The target was an HPr-rel-A system PqqD family peptide chaperone from Kutzneria, or possibly one domain of it.

Target sequence: MAKVQLDIPSYDRGIGLVSAWPDNYRLTVSVGADGKVSVVGDPAGLTGLAVQLLALAQPGVPTGAHEDLDDFLLVLDEGSAPLRLERA

The site centred on the target's V18 to P22 strand, with its flanking loops, a second strand bearing H66 and E67, and a loop displaying F72, L73 and L74.

The first reference, a 71-residue minibinder, had this sequence: MKPLGYKKDGWVYGVVRMDDTPMSPEEWRNFYLEKMRELMREIDPDITEEELEAEMAELRARMEARRAARQ

Predicted starting complex, target first:
């Protein structure tokens, strides 16, 4: 079983949820004709996505907290479908 | 391209909007920039006021450029 160690930005009630992405990566989200969602990234892009998911999973993050990913803020590669990650 | 935020040690940090309270684009920009100031001090406790203001000015310019490109 492989172990991976990542530094996850701590949730801060004053600042809120903090995003952290590698400074250079590729990450694309697409929806196929059959409705299948595909997430394709290089290792850095997949790692960045994992960090966002783990940040939302932290103790103390409130229900309803979310991060919206799209190609507008250059988080996802151009042409990507928008993606919301949300804490229940 | 690179995500919007504060770059340190190969990572880019940003503040995530966690609520859907309606804000004008200008209100959101001001809110985001003030939260980013707090975050930069947390990420880099040794940042000087001169360095911080330079980073804030660059971030503001990038946000304005992206809004203009969207039109």
């Amino acid at each position: 079983m492989a172990k991976v160690q990542l530094d996850i930005p701590s949730y801060d009630r004053g600042i809120g949820l903090v995003s952290a992405w590698p400074d250079n990566y590729r990450l694309t989200v697409s929806v196929g004709a059959d409705g299948k969602v595909s997430v394709v990234g290089d290792p850095a892009g997949l790692t960045g996505l994992a960090v966002q998911l783990l940040a939302l999973a932290q103790p103390g993050v409130p229900t309803g907290a979310h991060e919206d990913l799209d190609d507008f803020l250059l988080v996802l590669d151009e042409g990507s479908a928008p993606l919301r990650l949300e804490r229940a | 391209m690179k995500p919007l935020g504060y770059k340190k040690d190969g990572w880019v940090y940003g503040v995530v909007r966690m609520d859907d309270t309606p804000m004008s684009p200008e209100e959101w920009r001001n809110f985001y920039l003030e939260k980013m100031r707090e975050l930069m001090r947390e990420i880099d406790p040794d940042i000087t006021e001169e360095e911080l203001e330079a980073e804030m000015a660059e971030l503001r310019a990038r946000m304005e450029a992206r809004r203009a490109a969207r039109q």

Each mutant was built on the reference, meaning the best design so far, and compared with it. All structures and binding outcomes were computed, not measured.

## Mutant 1: G10Y and W11D

Within the binder, G10Y with W11D sharply decreased predicted affinity. No reliable complex emerged. Binder W11 had rested against target A20, W21, P22 and V51, a largely nonpolar patch that probably suited a small, charged aspartate poorly. The tyrosine could also have contributed.

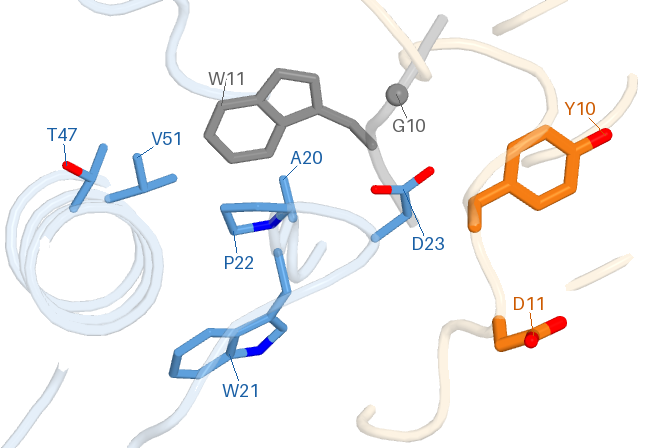
W11D and G10Y overlaid on the reference pose near target A20, W21, P22 and V51, with old side chains gray, new ones orange and target residues blue. In every panel, a dashed line is a polar contact in that particular model; the text goes by what most predictions agree on, which may be fewer bonds.

## Mutant 2: M18H and D20A

For M18H with D20A, the binding prediction was essentially unchanged. Binder M18 had touched target Y11, G16, L17, P62 and A65, whereas histidine kept only G16. Alanine gave up D20's hydrogen bond to target H66 and salt bridge to R84, suggesting that these loop contacts were dispensable.

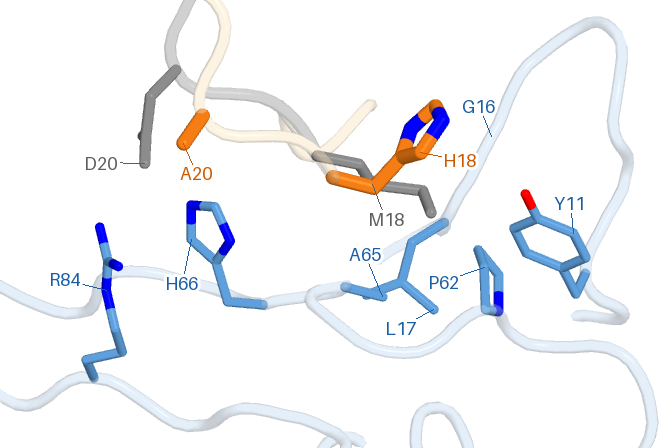
M18H and D20A beside target G16, L17, H66 and R84.

## Mutant 3: G10I and G14H

Compared with the reference, G10I with G14H produced far looser predicted binding. The binder could not be placed confidently. Its G14 had hydrogen-bonded to target S19 where the two strands paired, and a histidine ring may have crowded that junction, although neither swap was tested alone.

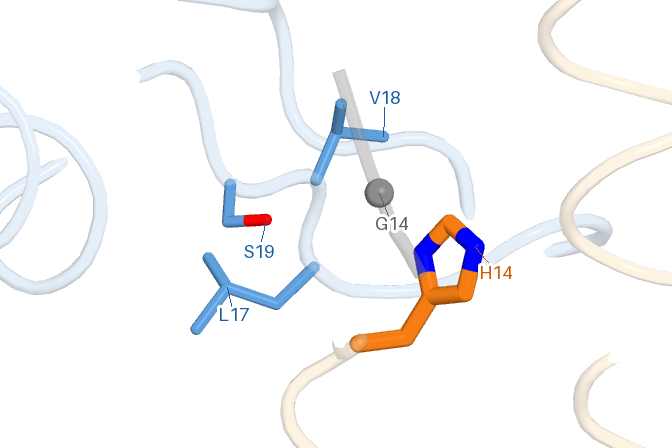
G14H overlaid on the reference pose beside target L17, V18 and S19.

## Mutant 4: V12M and V16K

The V12M and V16K swaps lowered the binder's predicted affinity. Both positions kept their backbone hydrogen bonds, and lysine added a salt bridge to target E67, but methionine lost valine's packing against target D23. Valine favors an extended backbone, so replacing both may have made strand pairing less favorable.

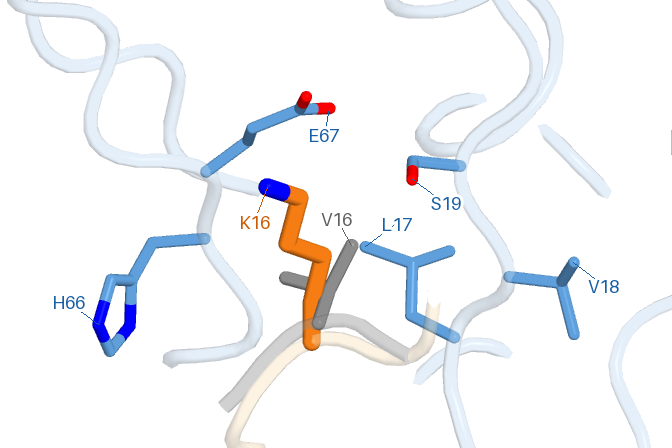
V16K beside target L17, S19 and E67.

## Mutant 5: V15I and E38H

The prediction for V15I with E38H was about level with the reference. Like valine, the isoleucine only grazed target I15, L17 and S19. Histidine preserved the packing of binder position 38 against target I15, while binder L39 lost its own contact there.

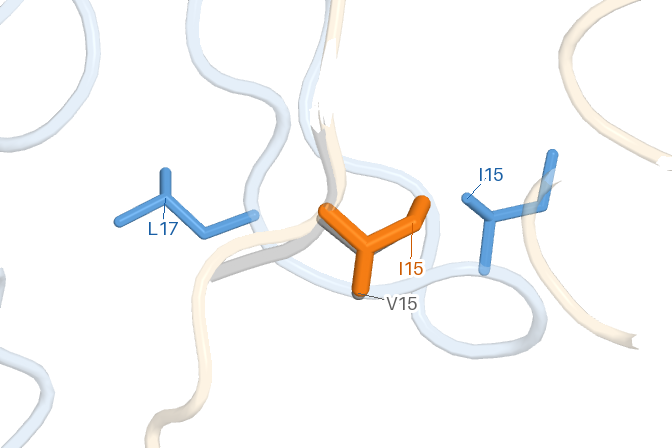
Binder swap V15I near target I15 and L17.

## Mutant 6: V12L and D20L

Against the reference, V12L with D20L gave looser modelled binding. L12 kept the backbone bond to target W21 but left D23, L20 lost the polar contacts with target H66 and R84, and binder P3 slipped off target W21 and Y25. Since losing D20 had been tolerated earlier, suspicion fell more on position 12.

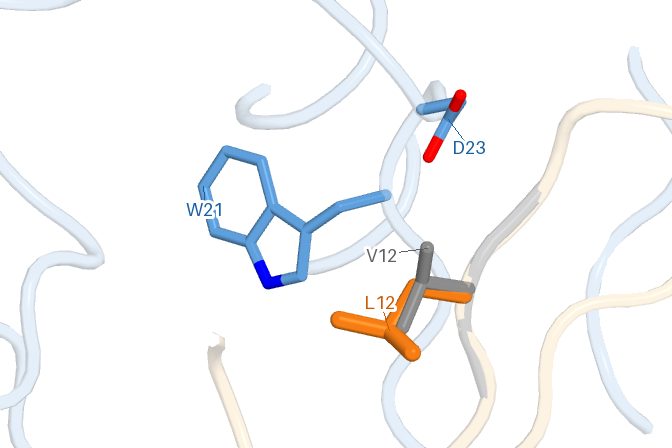
V12L beside target W21 and D23.

## Mutant 7: F31W and E38L

Together, F31W and E38L did little to alter predicted affinity. Neither aromatic residue at binder position 31 engaged the target consistently. Leucine lay against target I15, as glutamate had, and binder K35 joined it without evident benefit.

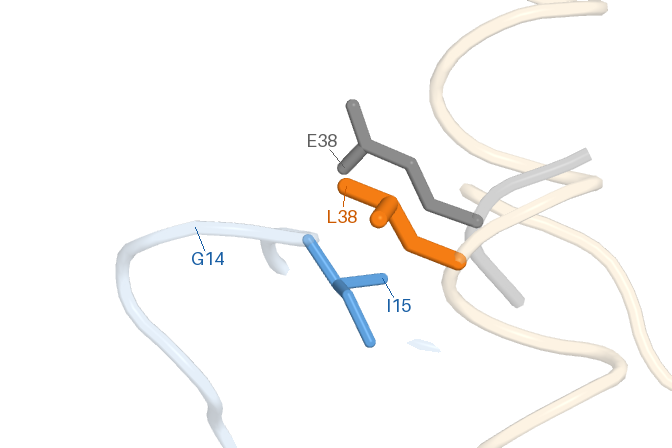
E38L beside target G14 and I15.

## Mutant 8: G10R and V16Y

For G10R with V16Y, computed binding stayed about the same. Arginine preserved the backbone bond to target D23, so binder position 10 did not require glycine. Tyrosine reached further than valine, adding target V18, L56 and H66 and hydrogen-bonding to Q52, yet the wider footprint brought no net gain.

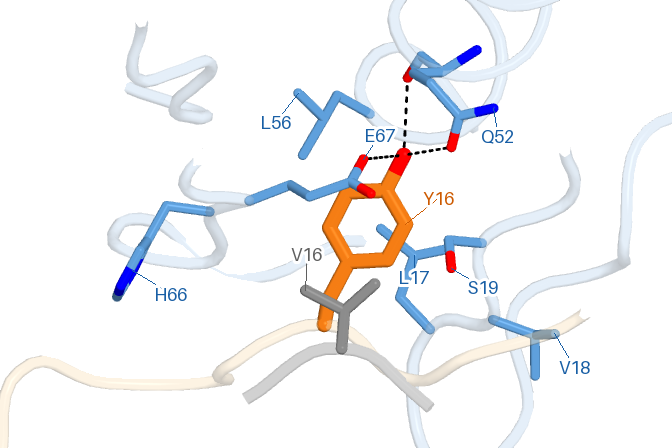
V16Y among target L17, S19, Q52, L56, H66 and E67.

## Mutant 9: V16W and M18F

Relative to the reference, V16W with M18F produced weaker predicted binding. Tryptophan hydrogen-bonded to target E67 and reached D68 and L73, but abandoned S19. Phenylalanine lost methionine's contacts with target Y11 and L17. Two bulky rings may have fitted this binder loop poorly.

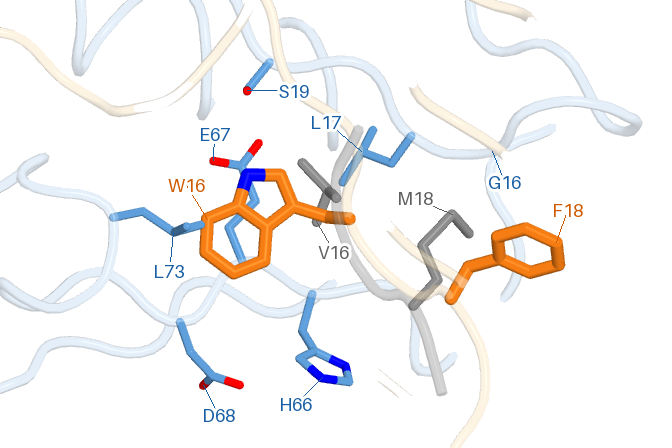
V16W and M18F near target G16, L17, S19, E67 and L73.

## Mutant 10: K35R and R70K

Within the binder, K35R and R70K left expected affinity much as it was. R35 bonded to the backbone of target I15 as well as G14, while K70 stayed against target F72 and added a salt bridge to D71. Both swaps conserved charge, and competition from water may have limited the value of the new bonds.

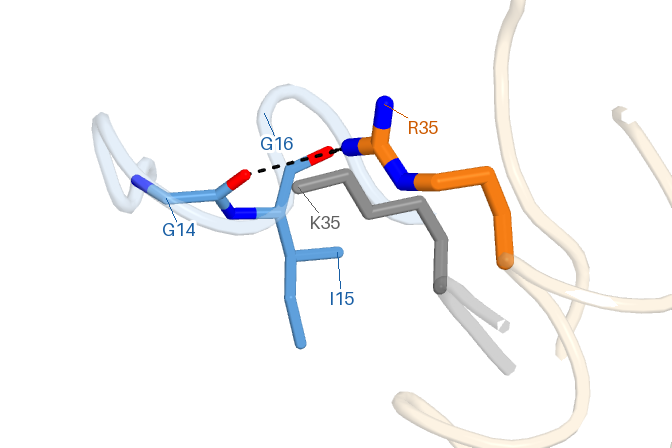
K35R beside target G14, I15 and G16.

## Mutant 11: G10Y and R70V

The prediction for G10Y with R70V was greatly weakened binding. No trustworthy pose showed what became of binder G10's bond to target D23 or R70's packing against target F72. Tyrosine at position 10 had now accompanied two large losses, making it a likely but unproven cause.

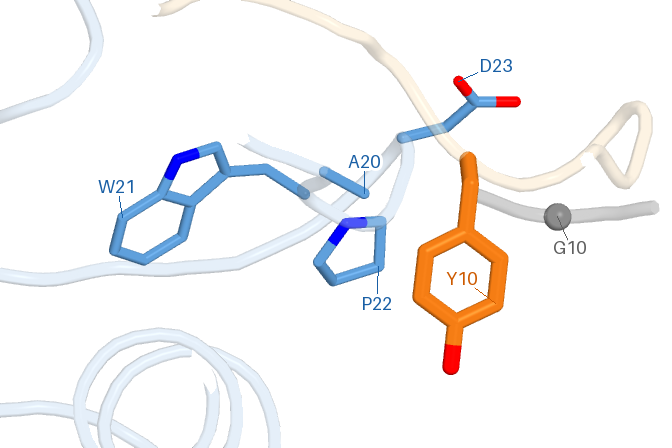
G10Y near target A20, W21, P22 and D23.

## Mutant 12: G10K and R66L

Compared with the reference, G10K with R66L gave roughly equivalent predicted binding. Lysine, like arginine, kept the backbone bond to target D23, suggesting that flexible, positive side chains fitted there. Leucine gave up binder R66's contacts with target L73 and L74 at no apparent net cost. The starting design remained the reference.

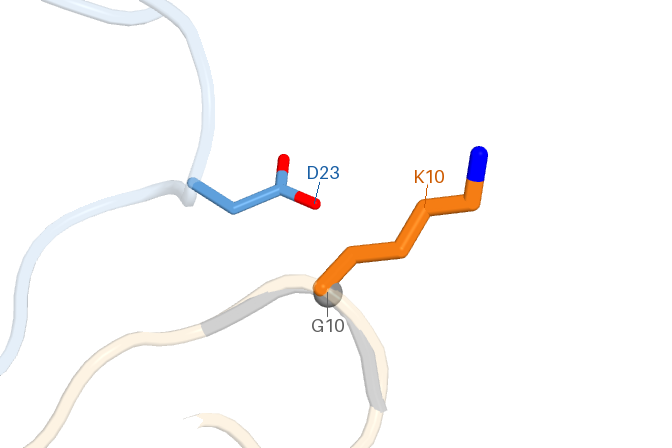
G10K beside target D23.

## Mutant 13: M1Q and R17V

The M1Q and R17V swaps increased the binder's predicted affinity, and both were carried forward. Methionine had simply leaned on target L74. Q1 kept that contact and hydrogen-bonded to target N24 and the backbones of Y25, L74 and L76. Binder position 17 lost only a glancing contact with target H66. Better anchoring of the N-terminus was a plausible explanation, though the swaps were not separated.

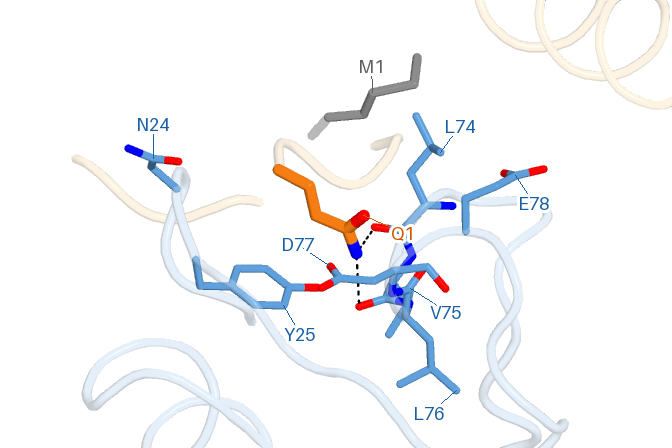
M1Q among target N24, Y25, L74 and L76.

## Mutant 14: P3A and M63W

For P3A with M63W, modelled binding improved, making this mutant the reference. Alanine kept proline's contact with target W21 but lost Y25 and V75. Binder M63 had scarcely reached target F72, whereas tryptophan settled against it. That aromatic packing may have helped, as may the greater backbone freedom without proline.

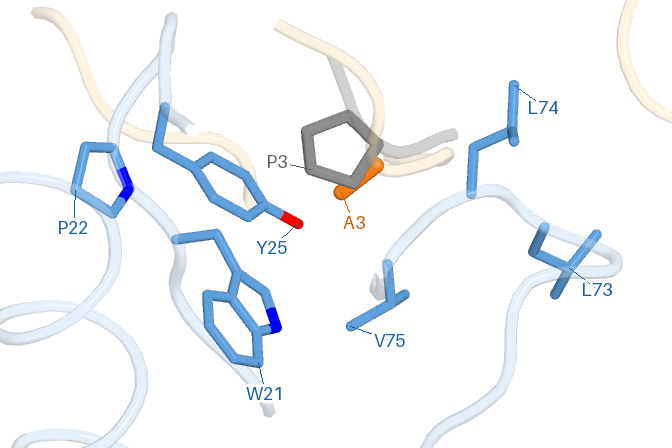
P3A near target W21, Y25 and V75.

## Mutant 15: E38L and L39Y

Against that reference, E38L with L39Y produced tighter predicted binding, and both swaps were kept. L38 only brushed target I15, while Y39 covered target I15 and V18 as leucine had. Elsewhere, binder K2 gained hydrogen bonds to target D23 and Y25, and Q1 lost its bond to target N24. E38L had appeared in a neutral mutant, which pointed tentatively to tyrosine, but the local contacts did not explain the gain.

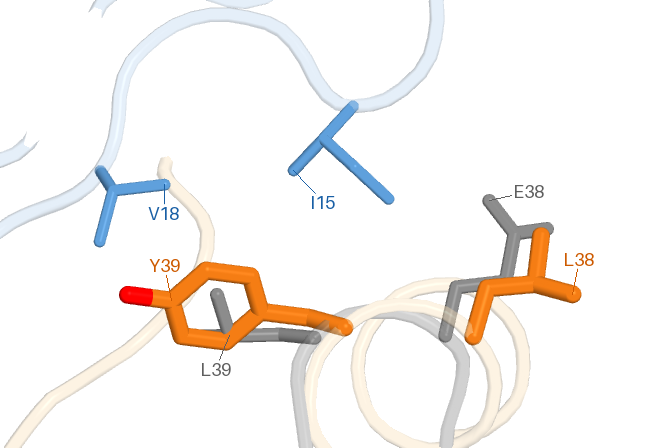
L39Y and E38L beside target I15 and V18.

## Mutant 16: Q1R and G14L

Within the binder, Q1R with G14L greatly decreased predicted affinity, and neither was kept. Q1 by now only skimmed target D23, as did arginine. L14 retained the backbone bond to target S19 and pressed against S19, L73 and V75, but binder K2, A3 and Y13 lost contacts with target D23, W21 and P9, respectively. As with G14H, added bulk may have disturbed the fit of the paired strands.

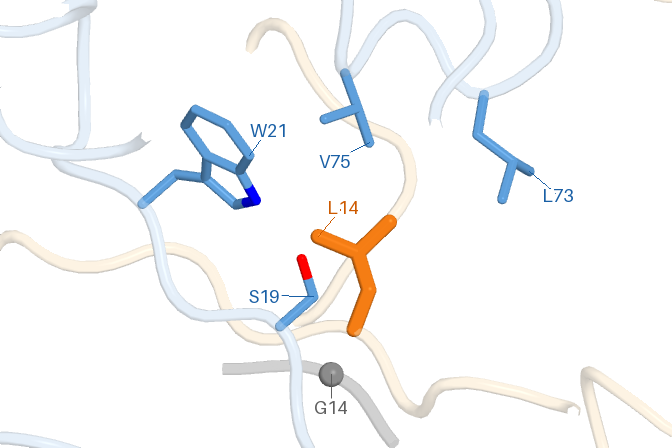
G14L among target S19, W21, L73 and V75.

## What the predictions favored

Mutant 15 was the best design overall, with far stronger predicted binding than the start and a confidently modelled interface. It carried M1Q, P3A, R17V, E38L, L39Y and M63W.

Final sequence: QKALGYKKDGWVYGVVVMDDTPMSPEEWRNFYLEKMRLYMREIDPDITEEELEAEMAELRARWEARRAARQ

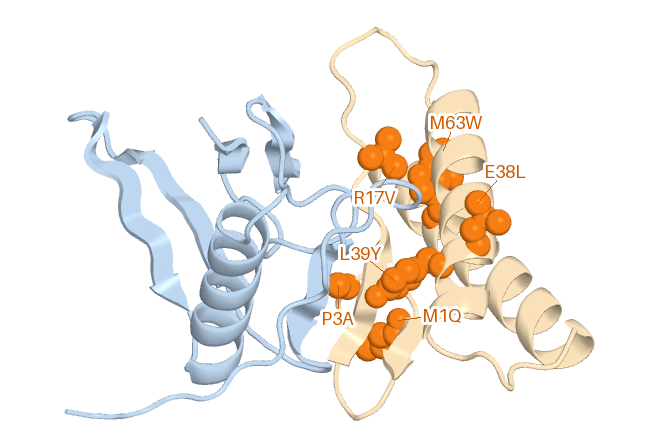
The final complex, with the target pale blue, the binder pale orange and side chains changed from the start as orange spheres.

The predictions favored a binder whose residues 10 to 16 paired, backbone to backbone, with target L17 to D23. The best version kept tryptophan at 11 on the nonpolar patch, valines at 12 and 16, and glycine at 14. Around this core, gains came with an N-terminus that hydrogen-bonded near target Y25, and with aromatic residues on the binder's helices: Y39 against target I15 and V18, and W63 against target F72 and L73. Binder positions 18, 20, 38 and 66 appeared more forgiving.

The predictions argued against aspartate at binder position 11, longer side chains at 12, bulk at 14, tyrosine or isoleucine at 10, and lysine or tryptophan at 16. Because swaps always came in pairs, each preference remained an inference, and extra contacts alone were a poor guide to predicted affinity.